Client: The target is the TonB C-terminal domain-containing protein from Longibacter salinarum.
Target sequence: MSGMEVISHTSKYLPACFVCCVLLLGGYGAEDSLGQADPVSPERDTVVVADRPPRMIGGMKALRAQVNYPDSARRQGIEGRVFVQFIVTTEGKPVDIKVVRGLHGALDQAAINAVGKMKFDPGLLNGEPTNVVMSLPVTFELDR
Starting minibinder sequence: QKLEAEGYSEEDMRVLKKIFRSHIKRVKKNSKNREKYRRQFRQQYAPFFDDSFMERLMKELEKI

Backbone model:
Amino acid sequence: MSGMEVISHTSKYLPACFVCCVLLLGGYGAEDSLGQADPVSPERDTVVVADRPPRMIGGMKALRAQVNYPDSARRQGIEGRVFVQFIVTTEGKPVDIKVVRGLHGALDQAAINAVGKMKFDPGLLNGEPTNVVMSLPVTFELDR
Amino acid sequence: QKLEAEGYSEEDMRVLKKIFRSHIKRVKKNSKNREKYRRQFRQQYAPFFDDSFMERLMKELEKI
Repeated sequence: MSGMEVISHTSKYLPACFVCCVLLLGGYGAEDSLGQADPVSPERDTVVVADRPPRMIGGMKALRAQVNYPDSARRQGIEGRVFVQFIVTTEGKPVDIKVVRGLHGALDQAAINAVGKMKFDPGLLNGEPTNVVMSLPVTFELDR
Repeated sequence: QKLEAEGYSEEDMRVLKKIFRSHIKRVKKNSKNREKYRRQFRQQYAPFFDDSFMERLMKELEKI
């Protein structure tokens, strides 16, 4: 309602119109629009599929064997799937493991730890080992 | 049965579609061979899902 006088500070030599945004927005607009696209160092050579895909050694059975069901979640009867995303490196190791859909904080951490213990045959692109992004469910079910 | 994948919920499908849509869009920009990439995607993920769910997932991603 009041206190609107501050609006008119020194706009005389600031080009407030769109025509001049070219001079200043070149540096400012990039931050949240397109600047996120770039990057990257280790992931620059990372693909989402490869000519020969990575293979998880021991398969889902081995992954389930690495899962430790936290007592807090077990006592609460919490079951379901945590979806994790990670990169399989050229050495067949999972890195940058993230939860992309969680259930419960302890289950989410257990899923990260279980995937972190897995080993993979690395993916190949054009005959050479390459980094590959994978996303997998980690399932938590209680025995009855 | 506890070793087999249980039926995936509609929410599970929605999450997977969102994850893989962003992956598929990256692949399509870098390749014109959609059939080759669908085959490679299937090879990559078929060991992790049961066959019926994998077929449904591939059908949903085909719409993208």
Structures and outcomes here are all computed predictions; none has been measured. The first step makes two substitutions in the binder's N-terminal loop: leucine in place of Glu6 and proline in place of Gly7. How does it fare?

Consultant: It comes out far ahead in the prediction, so both substitutions are carried forward. Glu6 made a backbone hydrogen bond to target Arg81 but sat near target Glu141, a like charge. Leu6 keeps that bond, adds a backbone bond to Glu141, and lies against Glu79, Gly80, Thr139 and Glu141. Pro7 makes its own backbone bond to Arg81, where Gly7 had only a slight touch. The binder also shifts, and its Glu4 gains a salt bridge with Arg81 and a hydrogen bond to Thr139. Removing the repulsion at position 6 probably helps, though the two changes aren't separated.

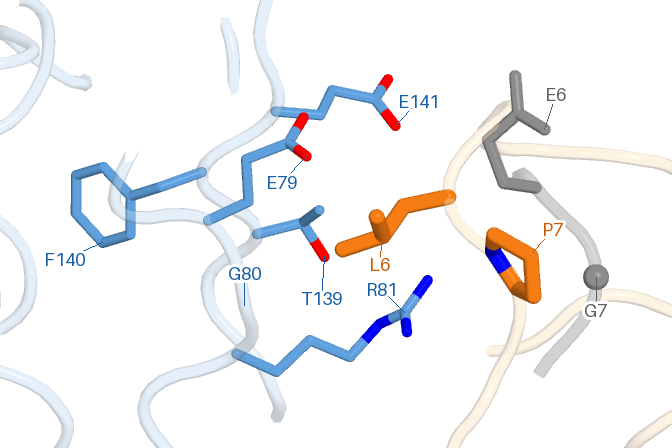
Leucine in place of Glu6 and proline in place of Gly7, near target Glu79, Gly80, Arg81, Thr139, Phe140 and Glu141, with old side chains gray, new ones orange and target residues blue. Each close-up shows one of several predicted models, with close polar atoms joined by dashes; the text goes by what most predictions agree on, which may be fewer bonds.

Client: The next step puts leucine in place of Tyr8 in the loop, and arginine in place of Glu11 and leucine in place of Val15, both in helix 1. What happens?

Consultant: This one comes out far behind in the prediction, and the best design so far stands. Tyr8 lay against target Arg81; Leu8 has no lasting contact. Glu11 formed a salt bridge with target Arg101, whereas Arg11 brings a second positive charge beside it. Leu15 still covers Phe83 and Arg101, as Val15 did. Glu4 also loses its contacts with Arg81 and Thr139. The charge reversal at position 11 is a likely contributor, but the three substitutions came together.

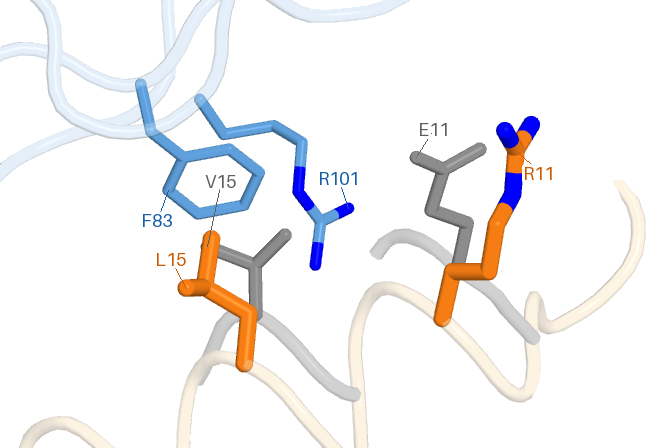
Arginine in place of Glu11 and leucine in place of Val15, near target Phe83 and Arg101.

Client: Now glycine in place of Ala5, in the loop, and leucine in place of Tyr37, in helix 2. Ahead or behind?

Consultant: Far behind in the prediction, so neither is kept. Gly5 preserves Ala5's backbone hydrogen bond to target Glu141. Tyr37 rested on target Val49, and Leu37 loses that contact. Away from the changes, the binder's Glu4 gives up its salt bridge with Arg81 and its hydrogen bond to Thr139, while Ile19 and Phe20 gain contacts with Val100 and Ser135. Losing Glu4's charge pairing may matter, but the contacts don't show which substitution is responsible.

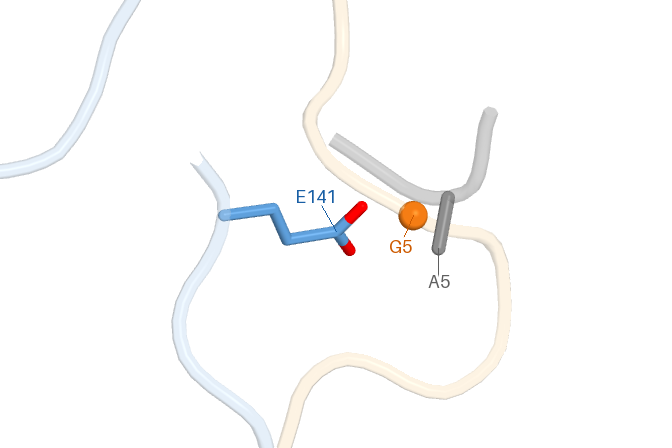
Glycine in place of Ala5, near target Glu141.

Client: The following step has tyrosine in place of Leu3 in the loop, with glutamate in place of Ser22 and isoleucine in place of Val27, both in helix 1. And the result?

Consultant: It comes out behind in the prediction, and the best design so far is unchanged. Leu3 made a backbone hydrogen bond to target Arg64, which Tyr3 loses. Positions 22 and 27 have no lasting target contact before or after. Glu4 again lets go of Arg81 and Thr139, although Ile19 gains Phe83 and Val100, and Lys36 gains a salt bridge with Asp51. The weaker hold of the N-terminal loop is a plausible reason, not a proven one.

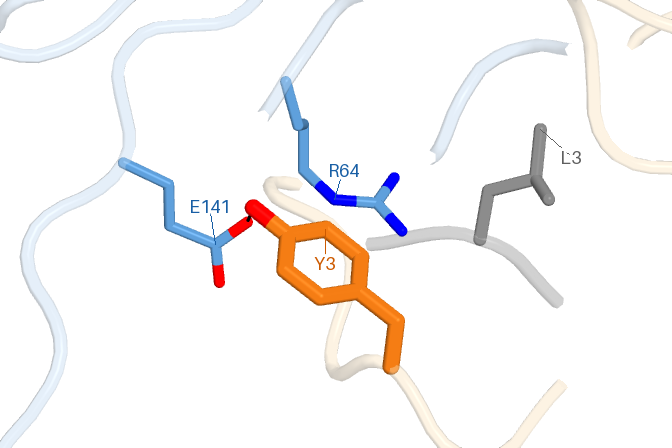
Tyrosine in place of Leu3, with the old binder laid onto the new pose, near target Arg64 and Glu141.

Client: Next come alanine in place of Lys25 in helix 1, threonine in place of Gln40 in helix 2, and histidine in place of Phe49 in the loop after it. Does the prediction favor them?

Consultant: No, the step comes out far behind, and none is carried forward. Lys25 faces no target residue, and neither does Ala25. Gln40 lay on target Val49; the shorter Thr40 sits against Asp51 and Pro53 instead. Phe49 covered Phe83 and Pro137, while His49 keeps only Pro137. The loop contacts from Leu3 to Arg64 and from Glu4 to Arg81 and Thr139 also vanish. Histidine is more polar than phenylalanine, so it may suit this greasy patch less well.

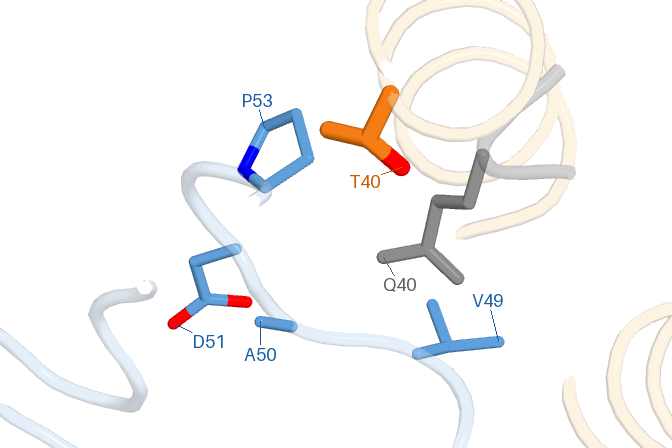
Threonine in place of Gln40, near target Val49, Ala50, Asp51 and Pro53.

Client: Then proline in place of Tyr8 in the loop, plus leucine in place of Asn33 and methionine in place of Lys36, both in helix 2. How does that compare?

Consultant: The prediction puts it ahead, and all three substitutions join the best design so far. Pro8 touches target Arg81 only lightly, where Tyr8 lay on it. Asn33 and Lys36 had no lasting contact; now Leu33 brushes Val49 and Met36 rests on it. As the binder shifts, Ile19 reaches Phe83 and Val100 and His23 bonds to Gln85, but Gln44 loses hydrogen bonds to the backbones of Val48 and Val133. Nonpolar side chains beside Val49 are a reasonable explanation, though the share of each change is unknown.

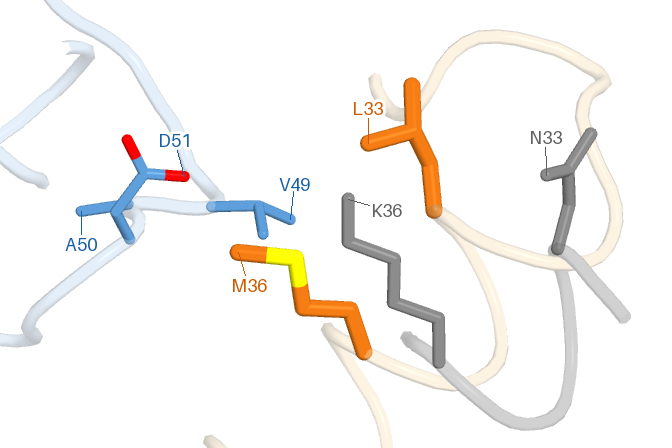
Leucine in place of Asn33 and methionine in place of Lys36, near target Val49, Ala50 and Asp51.

Client: This step places methionine in place of Ala5 in the loop, and alanine in place of Val15 and lysine in place of Leu16, both in helix 1. Where does it land?

Consultant: Far behind in the prediction, leaving the best design so far as it was. The model finds no placement it can trust for this variant, so there are no new contacts to read. Before the change, Ala5 grazed target Glu141, Val15 covered Phe83 and Arg101, and Leu16 lay on Phe83. Lysine would bring a charge to that aromatic surface and alanine would offer less bulk, either of which could hurt.

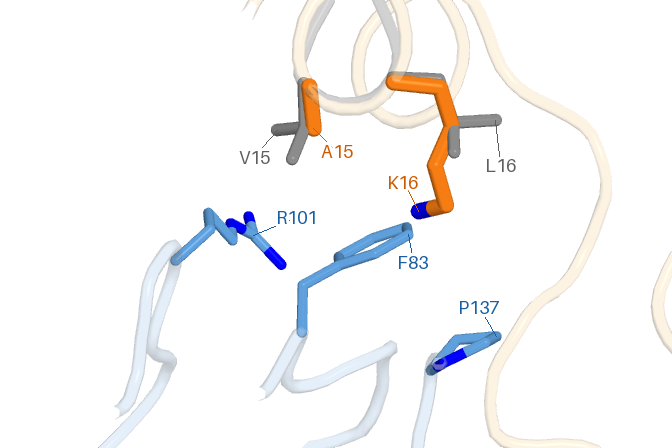
Alanine in place of Val15 and lysine in place of Leu16, with the variant laid onto the earlier design's pose, near target Phe83, Arg101 and Pro137.

Client: Consider aspartate in place of Leu6 in the loop, with histidine in place of Leu33 and isoleucine in place of Gln44 in helix 2. What is the outcome?

Consultant: These substitutions come out far behind in the prediction and are dropped. Asp6 keeps the backbone bond to target Arg81, but loses the one to Glu141 and the packing Leu6 had, and sits near Glu79. His33 loses the light touch on Val49. Ile44 still covers Met134 but cannot make Gln44's hydrogen bonds to Ser135. Negative charge near Glu79 is one likely cost; lost polar bonding at position 44 is also present, so the blame stays shared.

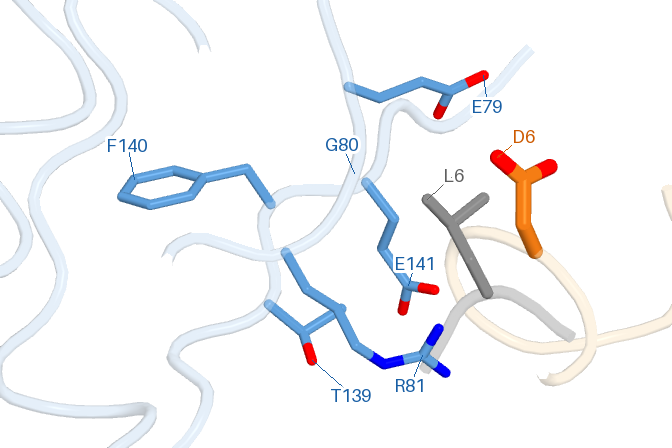
Aspartate in place of Leu6, near target Glu79, Gly80, Arg81, Thr139, Phe140 and Glu141.

Client: What about phenylalanine in place of Leu6 in the loop, with proline in place of Leu33 and leucine in place of Phe48 in helix 2?

Consultant: That combination also comes out far behind in the prediction; the best design so far holds. Phe6 still lies on target Glu79, Gly80 and Glu141 and adds Arg81, but loses Thr139 and the backbone bond to Glu141. Pro33 touches Val49 as lightly as Leu33 did. Phe48 covered Met60, Leu63, Leu136 and Pro137, and Leu48 keeps just Met60 and Pro137. Leucine's smaller surface may explain that last loss, but not necessarily the whole result.

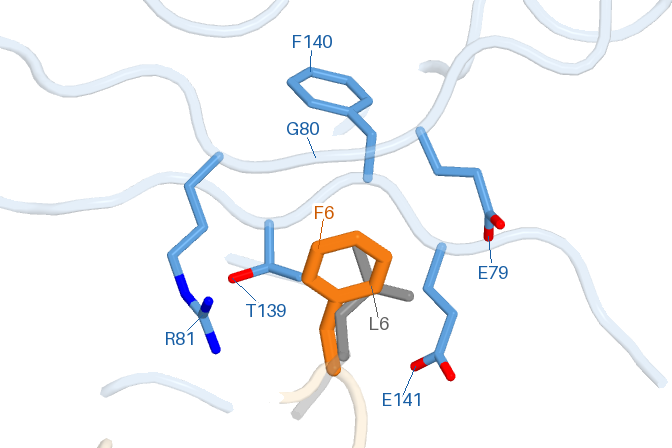
Phenylalanine in place of Leu6, near target Glu79, Gly80, Arg81, Thr139, Phe140 and Glu141.

Client: Now tyrosine in place of Pro7 in the loop and phenylalanine in place of Asp12 in helix 1. Better or worse?

Consultant: Much worse: the pair comes out far behind in the prediction and is not kept. Tyr7 lies on target Arg81 but lacks Pro7's backbone bond to it. Phe12 covers Arg81 and Phe83, yet the salt bridge Asp12 made with Arg81 is gone. Neighboring Leu6 also loses both of its backbone bonds, to Arg81 and Glu141. An uncharged ring cannot answer arginine's positive charge as aspartate does, which probably counts against Phe12.

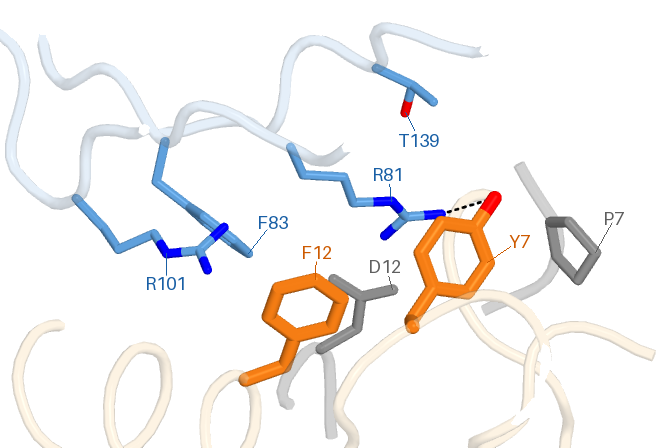
Tyrosine in place of Pro7 and phenylalanine in place of Asp12, near target Arg81, Phe83, Arg101 and Thr139.

Client: The next substitutions are tryptophan in place of Gln40 and tyrosine in place of Phe48, both in helix 2, and methionine in place of Phe49 in the following loop. How do they do?

Consultant: They come out behind in the prediction, so the best design so far remains. Gln40 made hydrogen bonds to the backbones of target Val48 and Ala50. Trp40 loses these while spreading over Val48, Val49, Pro53 and Val132. Tyr48 drops Leu63 and Leu136, and Met49 drops Pro137 but keeps Arg81 and Phe83. The extra packing of tryptophan may not repay the lost hydrogen bonds, although the other two changes could contribute.

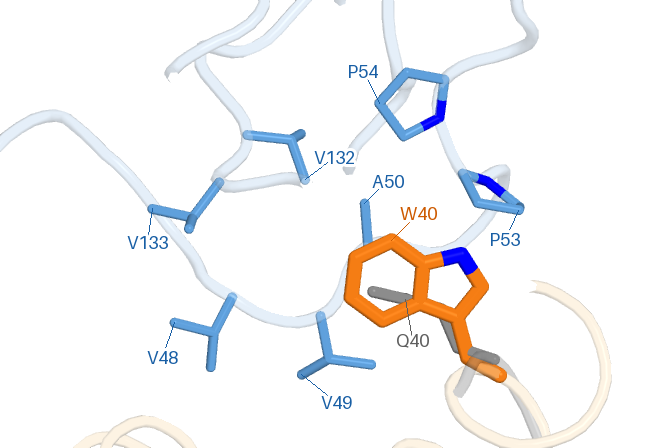
Tryptophan in place of Gln40, near target Val48, Val49, Ala50, Pro53, Pro54, Val132 and Val133.

Client: Here threonine stands in place of Val15 and tryptophan in place of Val27, both in helix 1, and lysine in place of Met36 in helix 2. What does the prediction say?

Consultant: It places the step far behind, and nothing is carried forward. Thr15 covers target Phe83 and Arg101 just as Val15 did. Trp27 loses the light touch of Val27 on Val48 and Val49, and Lys36 loses Met36's packing on Val49. Asp12 does gain a salt bridge with Arg101, but His23 loses its bond to Gln85. A charged lysine is a poorer match than methionine for Val49, which may be part of the cause.

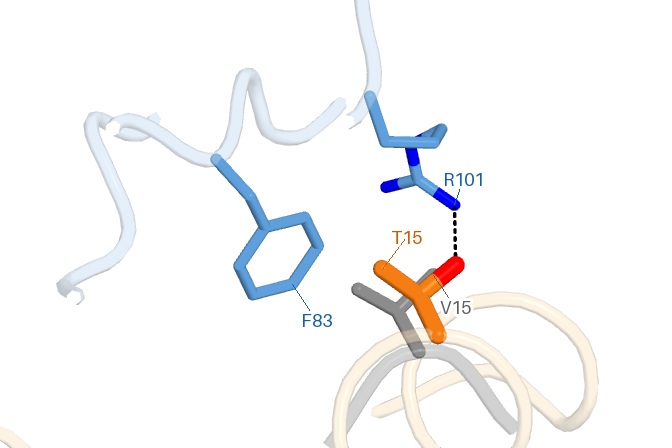
Threonine in place of Val15, near target Phe83 and Arg101.

Client: The next step has threonine in place of Val15 and isoleucine in place of Val27 in helix 1, with leucine in place of Tyr37 in helix 2. Does it displace the best design so far?

Consultant: Yes, it comes out ahead in the prediction, and all three substitutions are kept. Thr15 still covers target Phe83 and Arg101 and now hydrogen-bonds to Arg101. Ile27 touches Val48 and Val49 as lightly as Val27 did, and Leu37 stays on Val49 while giving up Val48. Asp12 gains a salt bridge with Arg101, whereas Ile19 loses Phe83. Threonine's hydroxyl offers Arg101 a polar partner that valine lacks, a possible advantage within this combination.

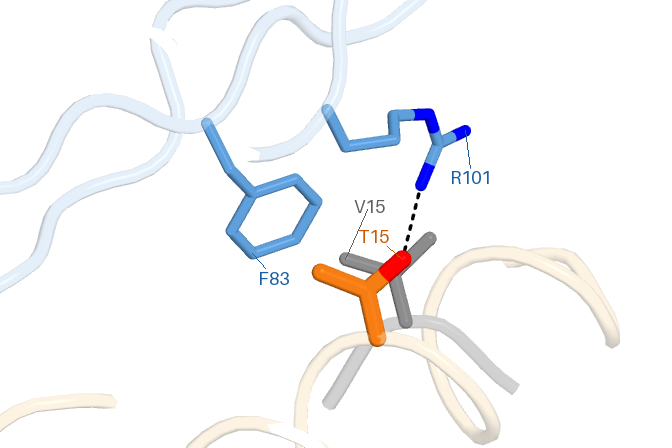
Threonine in place of Val15, near target Phe83 and Arg101.

Client: Then aspartate in place of Glu4 and glycine in place of Ala5, both in the N-terminal loop. Any movement?

Consultant: Almost none: it comes out level in the prediction, and the best design so far stays. Asp4 retains the salt bridge with target Arg81 and the hydrogen bond to Thr139, but loses the salt bridge with Arg64 and the packing on Met60. Gly5 keeps the backbone bond to Glu141, while Leu6 loses its own. Aspartate carries the same charge on a shorter side chain, which fits a partly preserved set of contacts.

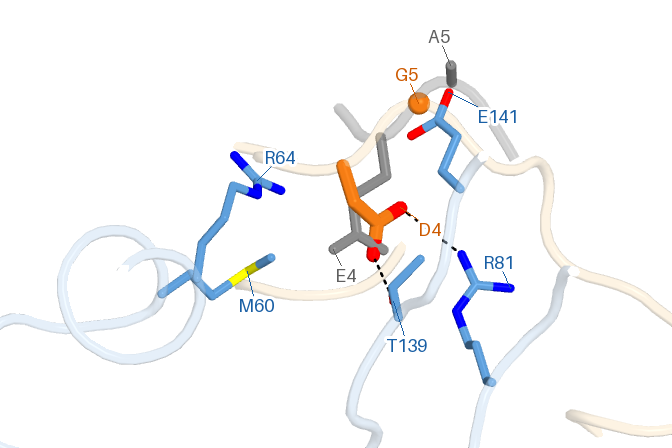
Aspartate in place of Glu4 and glycine in place of Ala5, near target Met60, Arg64, Arg81, Thr139 and Glu141.

Client: Proline in place of Leu3 in the loop, valine in place of Lys17 in helix 1 and glutamate in place of Gln43 in helix 2 come next. What changes?

Consultant: Very little; the step comes out about even in the prediction and does not replace the best design so far. Leu3 merely grazed target Arg64, and Pro3 has no lasting contact. Position 17 meets no target residue either way. Gln43's light touches on Pro53 and Arg55 disappear with Glu43. With so little contact at stake, a near-tie is unsurprising.

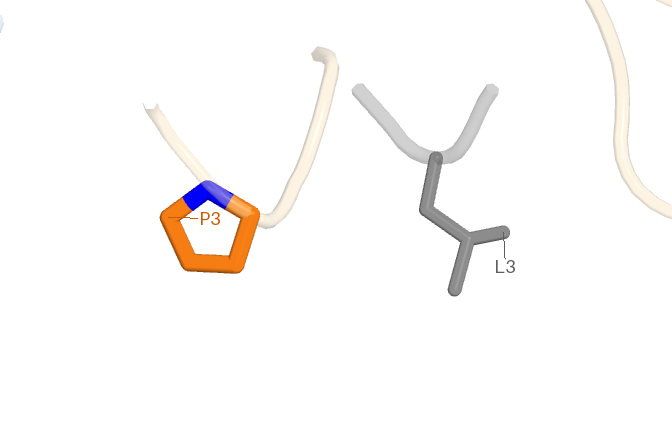
Proline in place of Leu3, with the old binder laid onto the new pose and no target residue close enough to be drawn.

Client: Now arginine in place of Leu6 in the loop and leucine in place of His23 in helix 1. Which way does it go?

Consultant: Neither way: it comes out level in the prediction, so the substitutions are not adopted. Arg6 keeps both backbone bonds, to target Arg81 and Glu141, and lies on Glu79, Gly80, Arg81 and Thr139, despite the like charge of Arg81. Leu23 covers Val48 as His23 did. Elsewhere, Ala5 loses its backbone bond to Glu141, while Tyr45 gains contacts with Ser135 and Leu136. Nearby Glu79 and Glu141 may offset arginine's repulsion from Arg81.

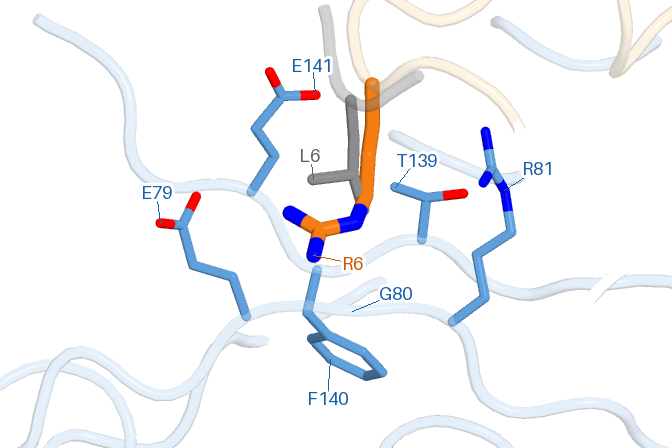
Arginine in place of Leu6, near target Glu79, Gly80, Arg81, Thr139, Phe140 and Glu141.

Client: Next, aspartate in place of Glu4 in the loop, with lysine in place of Tyr45 and leucine in place of Phe48 in helix 2. Result?

Consultant: The trio comes out far behind in the prediction and is set aside. Asp4 keeps its salt bridges with target Arg64 and Arg81, though it loses Met60. Tyr45 had a hydrogen bond to the backbone of Ser135 and packed on Ser135 and Pro137; Lys45 loses all of it. Leu48 gives up Met60 and Leu136, keeping Pro137 and meeting Phe18 as the binder shifts. Losing tyrosine's aromatic surface and hydrogen bond is a likely cost, but Leu48 may share it.

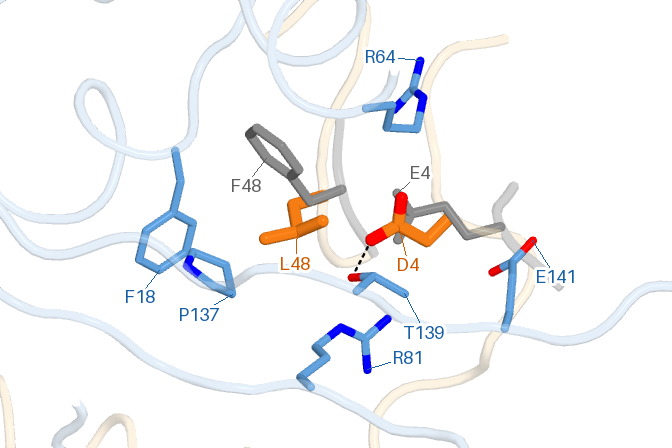
Aspartate in place of Glu4 and leucine in place of Phe48, with the old binder laid onto the new pose, near target Phe18, Arg64, Arg81, Pro137, Thr139 and Glu141.

Client: What of asparagine in place of His23 in helix 1 and serine in place of Asn30 in the loop between the helices?

Consultant: The prediction calls it a near-tie, and the best design so far is retained. Asn23 still lies on target Val48, like His23 before it. Neither Asn30 nor Ser30 has a lasting target contact. Preserved contact at one site and none at the other would explain the small effect.

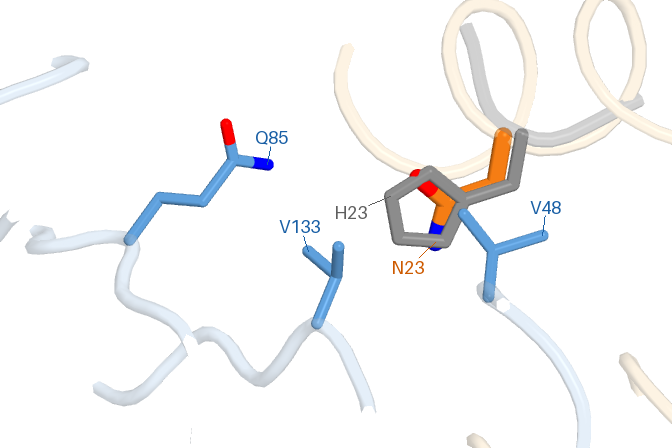
Asparagine in place of His23, near target Val48, Gln85 and Val133.

Client: And valine in place of Leu3 and tyrosine in place of Leu6 in the loop, with histidine in place of Asp12 in helix 1?

Consultant: That comes out far behind in the prediction, and the best design so far stays in place. No reliable placement emerges for the variant, so its contacts can't be compared. What was at stake is clear: Leu6 covered target Gly80, Thr139 and Glu141 and made two backbone bonds, and Asp12 had salt bridges with Arg81 and Arg101. Histidine lacks aspartate's firm negative charge, a plausible weakness here, but the three changes are not separated.

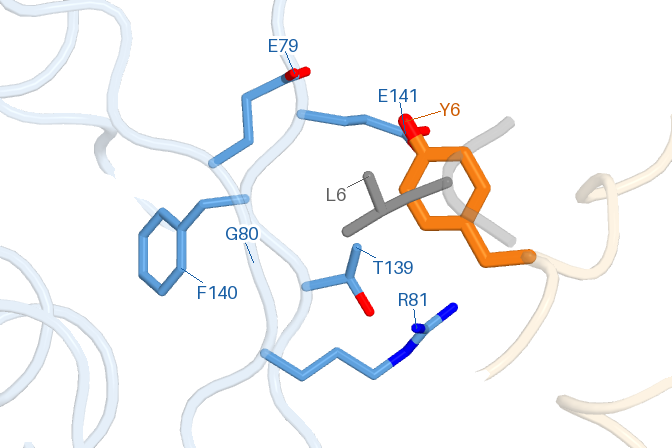
Tyrosine in place of Leu6, with the variant laid onto the earlier design's pose, near target Glu79, Gly80, Arg81, Thr139, Phe140 and Glu141.

Client: Which design finishes on top, and what does this target want from a binder?

Consultant: The best overall is the design that gained Thr15, Ile27 and Leu37, on top of Leu6, Pro7, Pro8, Leu33 and Met36. It comes out far ahead of the start in the prediction.
Final design sequence: QKLEALPPSEEDMRTLKKIFRSHIKRIKKNSKLREMLRRQFRQQYAPFFDDSFMERLMKELEKI

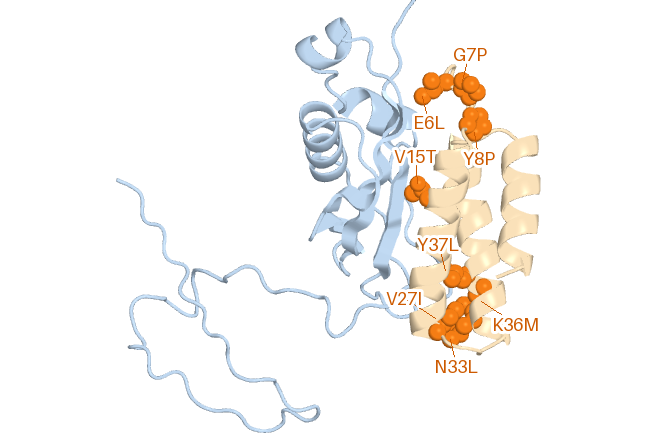
The whole final complex, with the target pale blue, the binder pale orange and the side chains that differ from the start shown as orange spheres.

Consultant: The predictions favor negative charge facing the target's arginines. Glu4 and Asp12 pair with Arg81 and also reach Arg64 and Arg101 respectively; Asp4 looks tolerable, while Phe12 and His12 appear only in losing groups. Arg11, beside Arg101, is best avoided.

At position 6, what seems to matter is keeping the backbone bonds to Arg81 and Glu141 without adding negative charge near Glu79. Leucine does so and arginine comes out level; aspartate, phenylalanine and tyrosine all fall in losing combinations. Pro7 adds another backbone bond to Arg81.

In helix 1, Thr15 and Leu16 cover Phe83. Threonine at 15 appears in both a losing and a winning group, so its value depends on its companions. In helix 2, nonpolar side chains at 33, 36 and 37 suit Val49, and Lys36 is a poor bet. Gln40 and Gln44 should stay able to hydrogen-bond to the target's backbone. Tyr45 and Phe48 supply aromatic surface over Pro137, and Phe48 also covers Met60 and Leu136; their replacements lose contacts, always alongside other changes.

Position 23 accepts histidine, leucine or asparagine, and positions 17, 30 and 43 also seem free to vary. Most of these lessons come from grouped substitutions, so they are leanings, not rules.